# Binder variants against the β-sheet of a DUF503 protein

A serine lies among alanines and valines on the β-sheet of the target, a bacterial DUF503 domain-containing protein, placing a hydroxyl group in largely nonpolar surroundings. Variants of a 78-residue minibinder were compared against this target. All structures and changes in binding were computed by a model that assessed predicted interfaces, and none was measured.

Target sequence: MSAARVAVGTVEIHLPGVGSLKGKRHALKGLKEKLRHRFEISVAEVDHQDSWQRSTLALACVSADSRHANEVISKALDFIEDNVDGYVIDVQVEIL

Starting binder: MSRRERVEEIAREFIEHLEDEEAKREMKEALEEEGIVGFYKVSVAIFLANPKMELSDEAVEKLAEFQRVAGLFAEELQ

Predicted structure:
Amino acid sequence: MSAARVAVGTVEIHLPGVGSLKGKRHALKGLKEKLRHRFEISVAEVDHQDSWQRSTLALACVSADSRHANEVISKALDFIEDNVDGYVIDVQVEIL
Amino acid sequence: MSRRERVEEIAREFIEHLEDEEAKREMKEALEEEGIVGFYKVSVAIFLANPKMELSDEAVEKLAEFQRVAGLFAEELQ
């Protein structure tokens, strides 16, 4: 019986065309809406810098099936890499 | 019940099933102060900082329900 129910992924995104914090929030809002619509995840900016051309997003997927949670996070990160200029920083999968 | 209200109710139910009292308090405050957006930000931050956090079966089920329902209504949560 699986105990692992949370997969967490982190990605740094570059937003070279953004010229303000408001513009950054608008671009991220659109991206986060697409992610939530396509994947059963939670997503938030965990950026520790006041930078309008960069953002760090963290994604979490909770599922009763740890394999499914990992697959969802992996697919969501692939979607980000395919659709924005970004780098995966870290992927953590916990088996609880 | 509106979609926003439903998502908020599920978030509160998830919080109720947490065993970690500090996480419960932080998520509850974020939900009260910033609504669903605050809950998203704090929950992801807590999971990122505590990837080995133990969740009861009930908590897992509620958060999975939240993610599913919030995804269906993402446009209304803005």

The serine is target S42. Every change was made in the binder, and each design was compared with its parent, the best design up to that point.

## The fourth helix and its flanking loops

The starting binder could not be placed reliably on the target, so its contacts were unknown. Q67V/Q78N altered its fourth helix and last residue. Predicted binding was reduced, and with the placement still uncertain, no contact explained why.

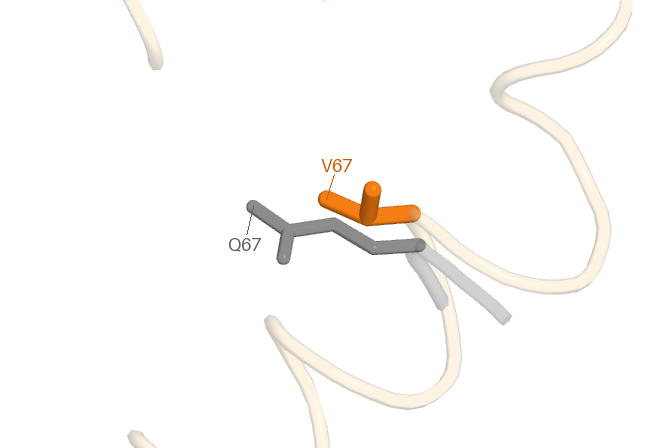
Q67V, with the old binder laid onto the new pose and no target residue near enough to draw; close-ups show old side chains in gray, new ones in orange and target residues in blue. Here and below, any dashes link polar atoms that lie close in one sampled model; the text follows the consensus of the predictions, so the two can differ.

P51H/G71Q changed the loops on either side of that helix. This design came out behind in the prediction and likewise offered no dependable interface to interpret.

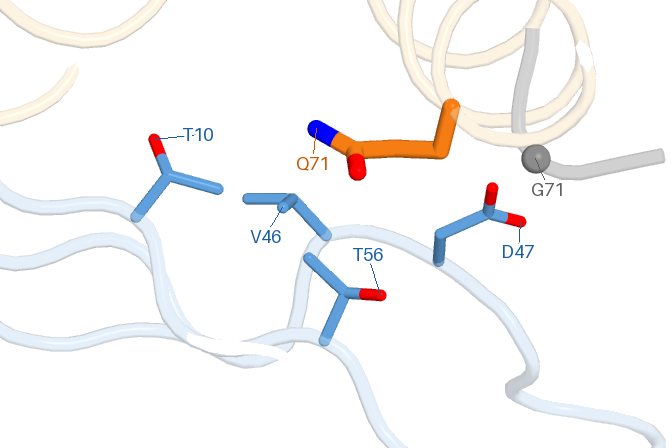
G71Q with target T10, V46, D47 and T56, the old binder laid onto the new pose.

L72G/E75D removed a bulky side chain from the C-terminal loop and shortened a nearby acidic one. Predicted affinity rose sharply, and the design became the parent. In the now defined complex, binder D75 formed a salt bridge with target K32, rested against A44 and hydrogen-bonded to the E45 backbone. Binder G72 grazed target R36 and I41 through V43. Glycine may have let the loop approach the strand while aspartate secured it, although their contributions were not separated.

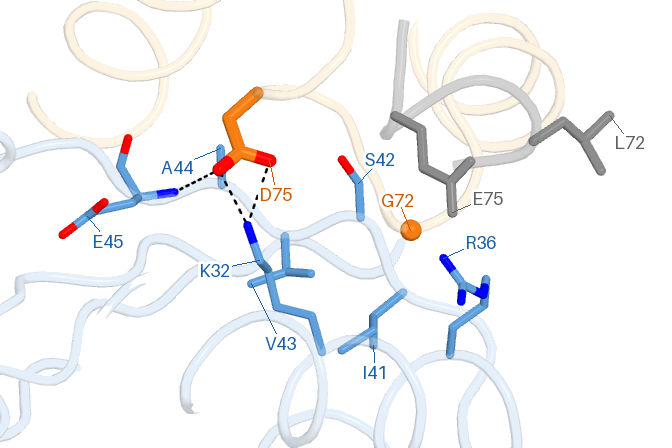
L72G/E75D with target K32, R36 and I41 through E45, the old binder laid onto the new pose.

## The face of the sheet and its margins

Y40F removed a hydroxyl from the third helix. The tyrosine had lain against target S42, A44, A58 and A60, hydrogen-bonding to the S42 side chain and the backbones of S42, A58 and A60. Predicted binding was greatly improved, and the change was carried forward. Phenylalanine covered the same residues, plus target V43 and L59, without those bonds. Burying a hydroxyl on this mostly nonpolar patch probably cost more in lost hydration than its hydrogen bonds repaid.

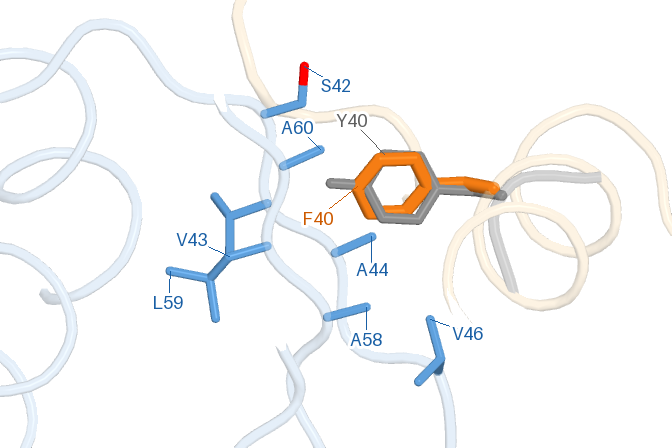
Y40F over target S42 through A44 and A58 through A60.

K41R/D75R replaced a lysine that touched target V46 and hydrogen-bonded to its backbone, together with the aspartate paired with target K32. The predicted effect was strongly negative, and the binder lost its defined placement. Repulsion between the new R75 and target K32 was a plausible cause, though K41R may have contributed.

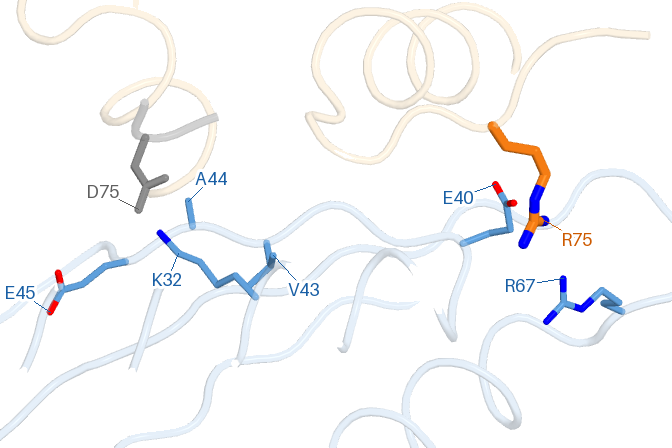
D75R near target K32, A44 and E45, the variant laid onto the parent's pose.

L63F/G71E enlarged a leucine resting on target V6 and added charge where glycine had brushed target R36. Predicted affinity fell. The phenylalanine reached target V6, A60 and V62, while the glutamate made only glancing contact with R36. These contacts did not explain the decline.

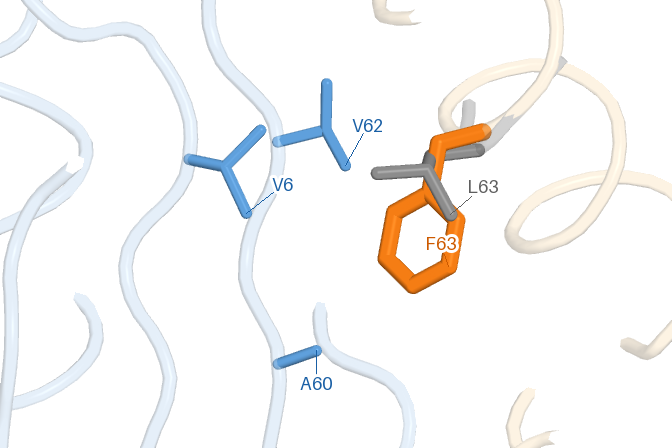
L63F beside target V6, A60 and V62.

In L48N/P51L, the original leucine had covered target V8, T10 and Q92 through E94, and the proline had leaned on E94. The design came out far behind in the prediction, with no reliable binding position. Asparagine may have given up useful hydrophobic contact, or losing proline may have loosened the loop after the third helix.

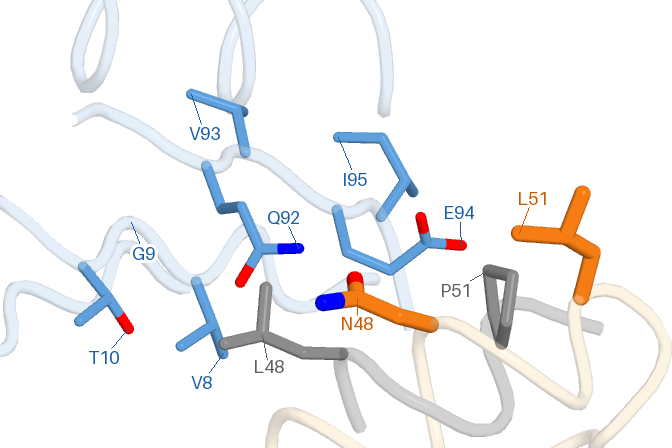
L48N/P51L with target V8 through T10 and Q92 through I95.

K41Y/M53Y put tyrosines in place of the lysine at target V46 and a methionine that skimmed target L96. The pair was predicted to destabilize the complex severely. No trustworthy arrangement remained, leaving poor accommodation of the rings as only a conjecture.

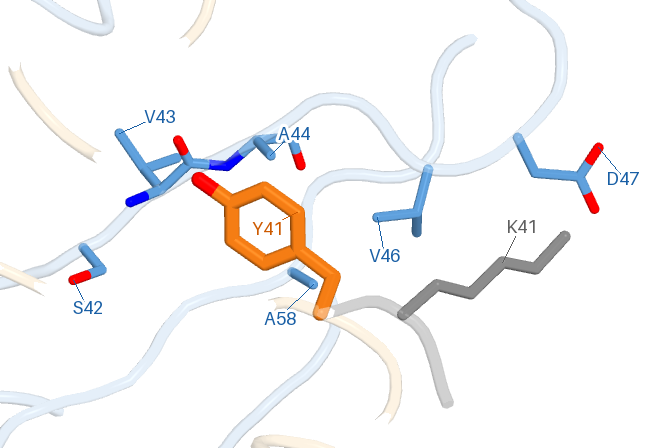
K41Y near target A44, V46 and D47, the variant laid onto the parent's pose.

S43M/F73D changed a serine with no consistent partner and a loop phenylalanine lying against K32, E33 and R36 of the target helix. Predicted binding was improved, and both changes were kept. Binder D73 formed a salt bridge with target K32, whereas M43 only just reached target A60. Aspartate seemed better suited than an aromatic ring to this charged surface, but methionine could also have helped by favoring the binder's helix.

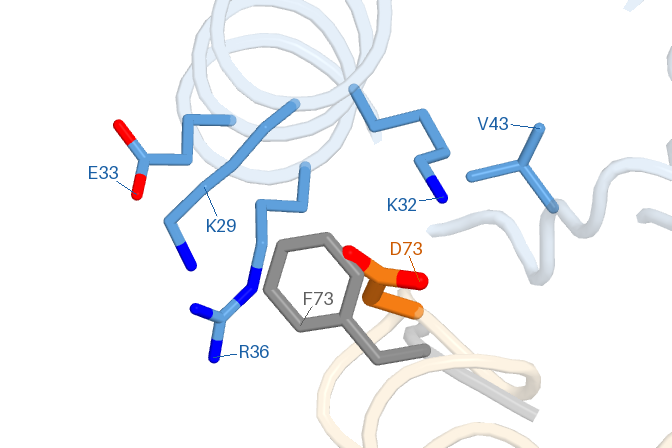
F73D facing target K29, K32, E33 and R36.

## The central patch and the adjoining strand

F40H/D73Q replaced the phenylalanine spanning target S42 through A44 and A58 through A60, and neutralized an aspartate paired with target K32. The predicted effect was negative. Histidine hydrogen-bonded to target S42 but left A60 to binder M43, and glutamine lay against target R36 instead of K32. Hydrogen bonds to the target backbone at V43 and V46 also disappeared. Both the more polar ring and the missing salt bridge could have been costly.

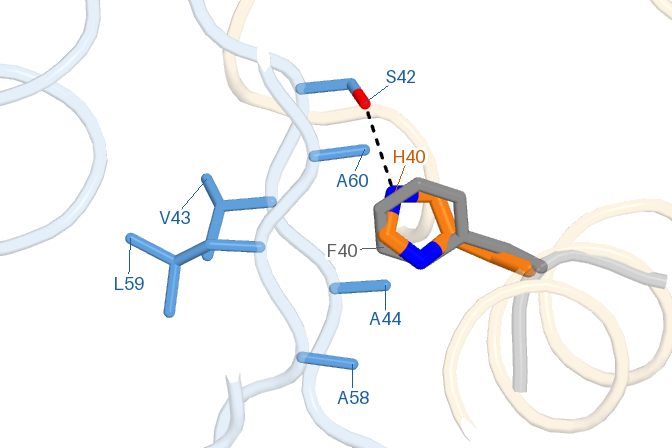
F40H over target S42 through A44 and A58 through A60.

V44A/Q67N shortened two side chains. The valine had contacted target V8 and A58, while the glutamine had lain along target E40 and I41, hydrogen-bonding to the E40 and V62 backbones. Predicted affinity fell steeply. Alanine scarcely reached the valine's partners, and asparagine bonded to target S42 instead, suggesting that both were too short to preserve the original interactions.

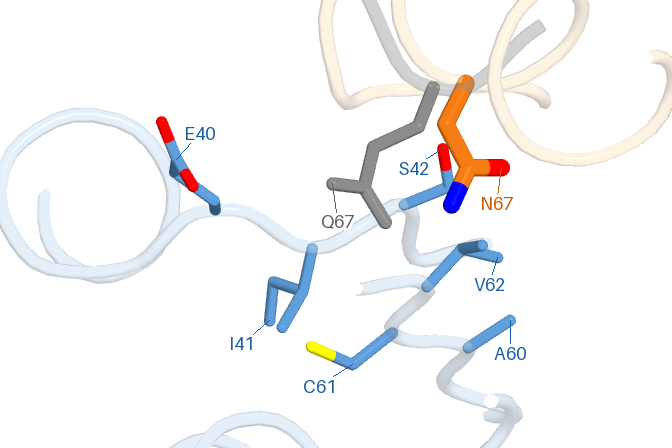
Q67N among target E40 through S42 and A60 through V62.

F40P/D57K removed the ring from the central patch and reversed the charge of an aspartate that formed a salt bridge with target R5. Predicted binding was greatly reduced, and the binder's position became uncertain. Proline could have distorted the third helix as well as uncovering the patch, and lysine could have repelled target R5.

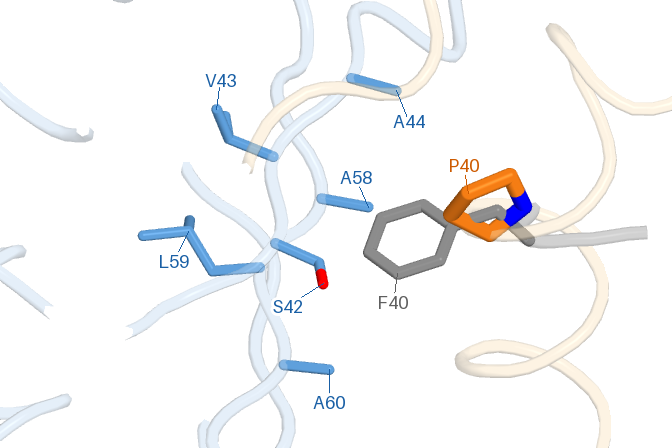
F40P with target S42 through A44 and A58 through A60, the variant laid onto the parent's pose.

F40V/G71Y exchanged the same ring for a smaller hydrophobic group and enlarged the glycine beside target R36. The prediction put this design far behind the parent. Valine retained only target A44, and tyrosine settled against R36. Elsewhere, binder F47 gained target V6 and binder L48 lost target T10. The shrunken footprint suggested that position 40 needed breadth as well as hydrophobicity.

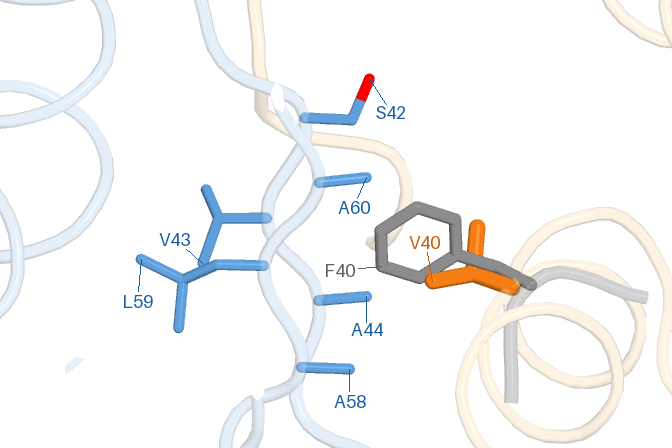
F40V over target S42 through A44 and A58 through A60.

Q67V/G72K replaced the glutamine bonded to target E40 and V62 and a glycine whose backbone paired with that of target V43. The changes were predicted to destabilize the complex strongly. Valine touched target A60 and V62 and bonded through its backbone to S42, while the lysine residue contacted and hydrogen-bonded to target R36. Binder V44 and L48 gained target G9, but the fourth helix lost its salt bridge and packing with target R5, and binder L63 left target V62. Such scattered losses suggested that the helix had shifted.

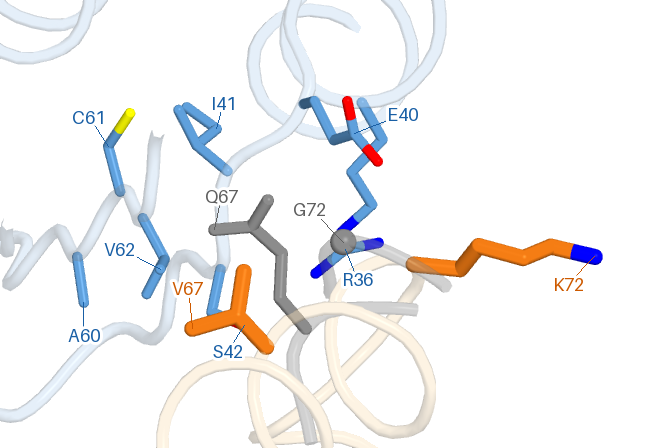
Q67V/G72K with target R36, E40 through S42 and A60 through V62.

Q67S/A74S placed serines at that glutamine and at an alanine that also paired with the target V43 backbone. Predicted affinity fell. Binder S67 hydrogen-bonded to target S42 and binder S74 to target R36, but the loop lost its pairing with target V43, and binder D75 left target K32 and A44. The new bonds apparently did not compensate for the displaced loop.

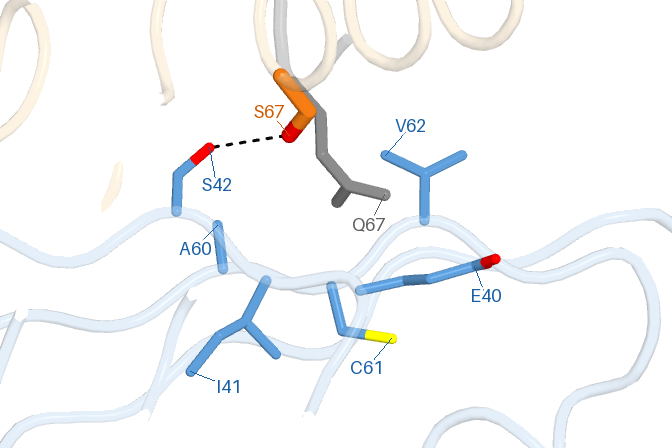
Q67S among target E40 through S42 and A60 through V62.

F40Y/L48H restored the hydroxyl over the central patch and replaced the leucine covering target V8, T10 and Q92 through E94. The design came out behind in the prediction. Tyrosine hydrogen-bonded to target S42 and A60, and histidine to target T10 and E94. Backbone pairing with target V43 passed from binder G72 and A74 to G71, and binder D75 approached the like-charged target E45. As with Y40F, the comparison was consistent with a cost for burying polar groups, even hydrogen-bonded ones.

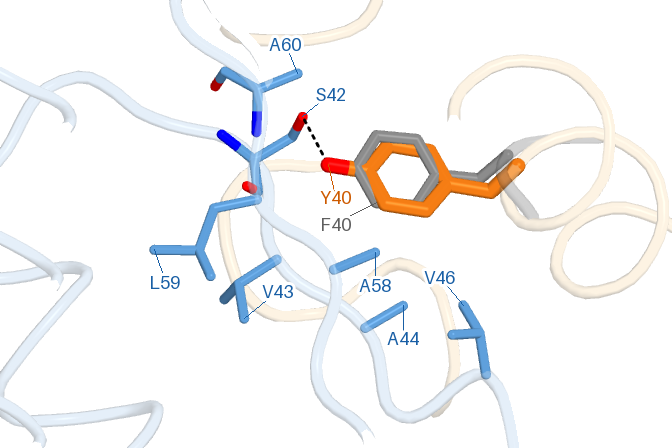
F40Y over target S42 through A44, V46 and A58 through A60.

## The rim of the interface

K41L/A74L introduced leucines for the lysine bonded to target V46 and the alanine paired with target V43. The pair was predicted to stabilize the complex, and this design became the parent. Binder L41 still touched target V46, without the hydrogen bond, while binder L74 kept its backbone pairing and added side-chain contact with target S42 and V43. Binder L48 lost target T10, and binder D75 moved against the acidic target E45. Added nonpolar burial probably outweighed these costs, although neither leucine was tested alone.

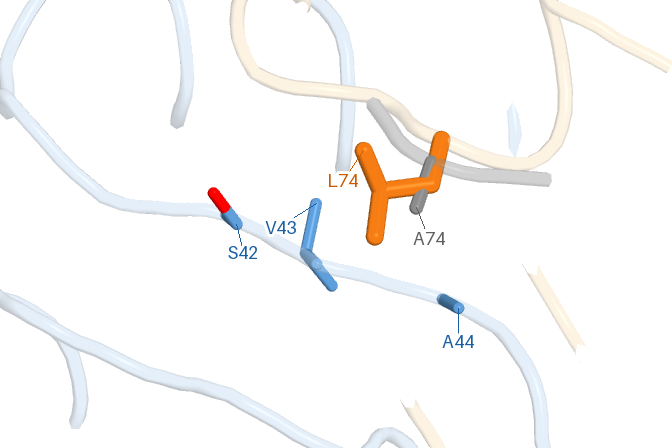
A74L beside target S42, V43 and A44.

Q67K changed only the glutamine, which in this parent touched target E40, I41 and V62 and hydrogen-bonded to the V62 backbone. Predicted binding was reduced. Lysine stayed against target E40 and I41 and formed a salt bridge with E40, but lost V62. Binder V60 and E61 also drew away from target A64 and D65, respectively. The charge pair seemed a poor substitute for the amide's fit against the backbone.

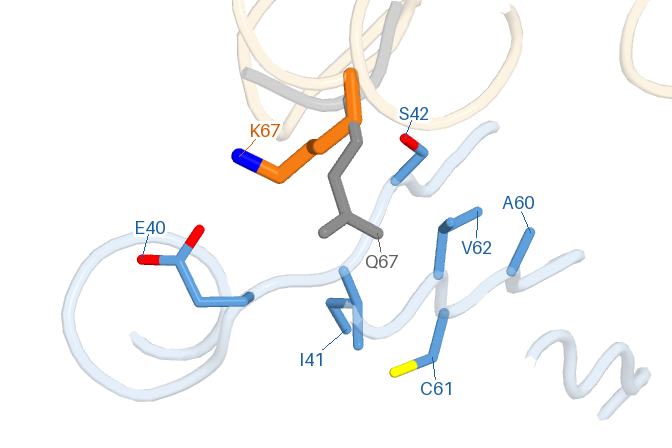
Q67K among target E40 through S42 and A60 through V62.

E61R reversed the charge of a glutamate lying near the similarly charged target D65. Predicted binding was essentially unchanged, so the parent was retained. Arginine found no lasting partner, and the original repulsion may have been weak because solvent screened it.

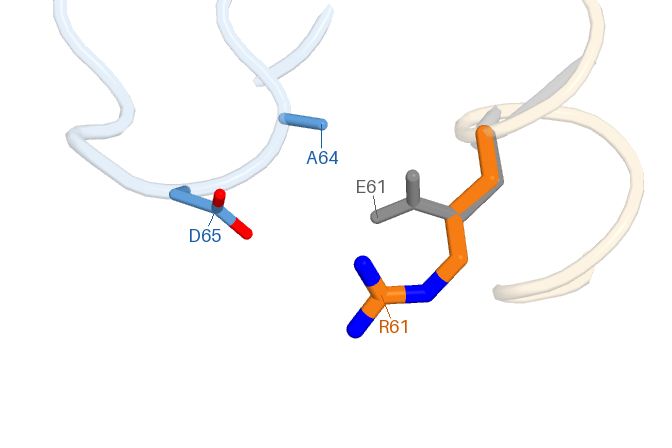
E61R near target A64 and D65.

## What the predictions favored

The best design combined Y40F/K41L/S43M/L72G/F73D/A74L/E75D. It came out far ahead of the starting binder in the prediction and had a confidently modelled interface.

Final binder: MSRRERVEEIAREFIEHLEDEEAKREMKEALEEEGIVGFFLVMVAIFLANPKMELSDEAVEKLAEFQRVAGGDLDELQ

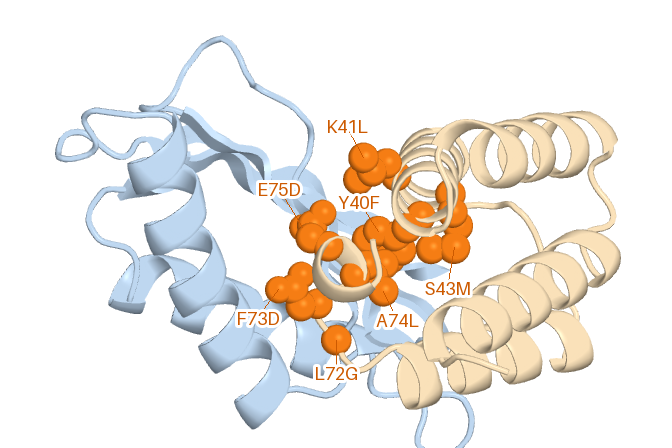
The final complex, with the target in pale blue, the binder in pale orange and side chains that differ from the start as orange spheres.

The predictions favored a nonpolar third helix across the target sheet. The clearest preference was for phenylalanine at binder position 40, over target S42, A44 and A58 through A60. Around it, binder L41 met target V46, and binder V44, F47 and L48 gathered around target V8. On the fourth helix, glutamine was favored at position 67, apparently for its reach to the target V62 backbone, while binder D57 paired with target R5. In the C-terminal loop, the favored arrangement had glycine at 72 and leucine at 74 paired with the target V43 backbone, and aspartates at 73 and 75 facing target K32.

The predictions disfavored designs with polar or small residues at binder position 40, polar residues at 48, alanine at 44, shorter or positively charged residues at 67, and positive charge at 57, 72 or 75. Among these preferences, only those for phenylalanine over tyrosine at 40 and glutamine over lysine at 67 were isolated, and the rest were inferred from paired changes. Extra hydrogen bonds or salt bridges were generally not favored when they put polar groups on the nonpolar sheet or displaced existing bonds to the target backbone.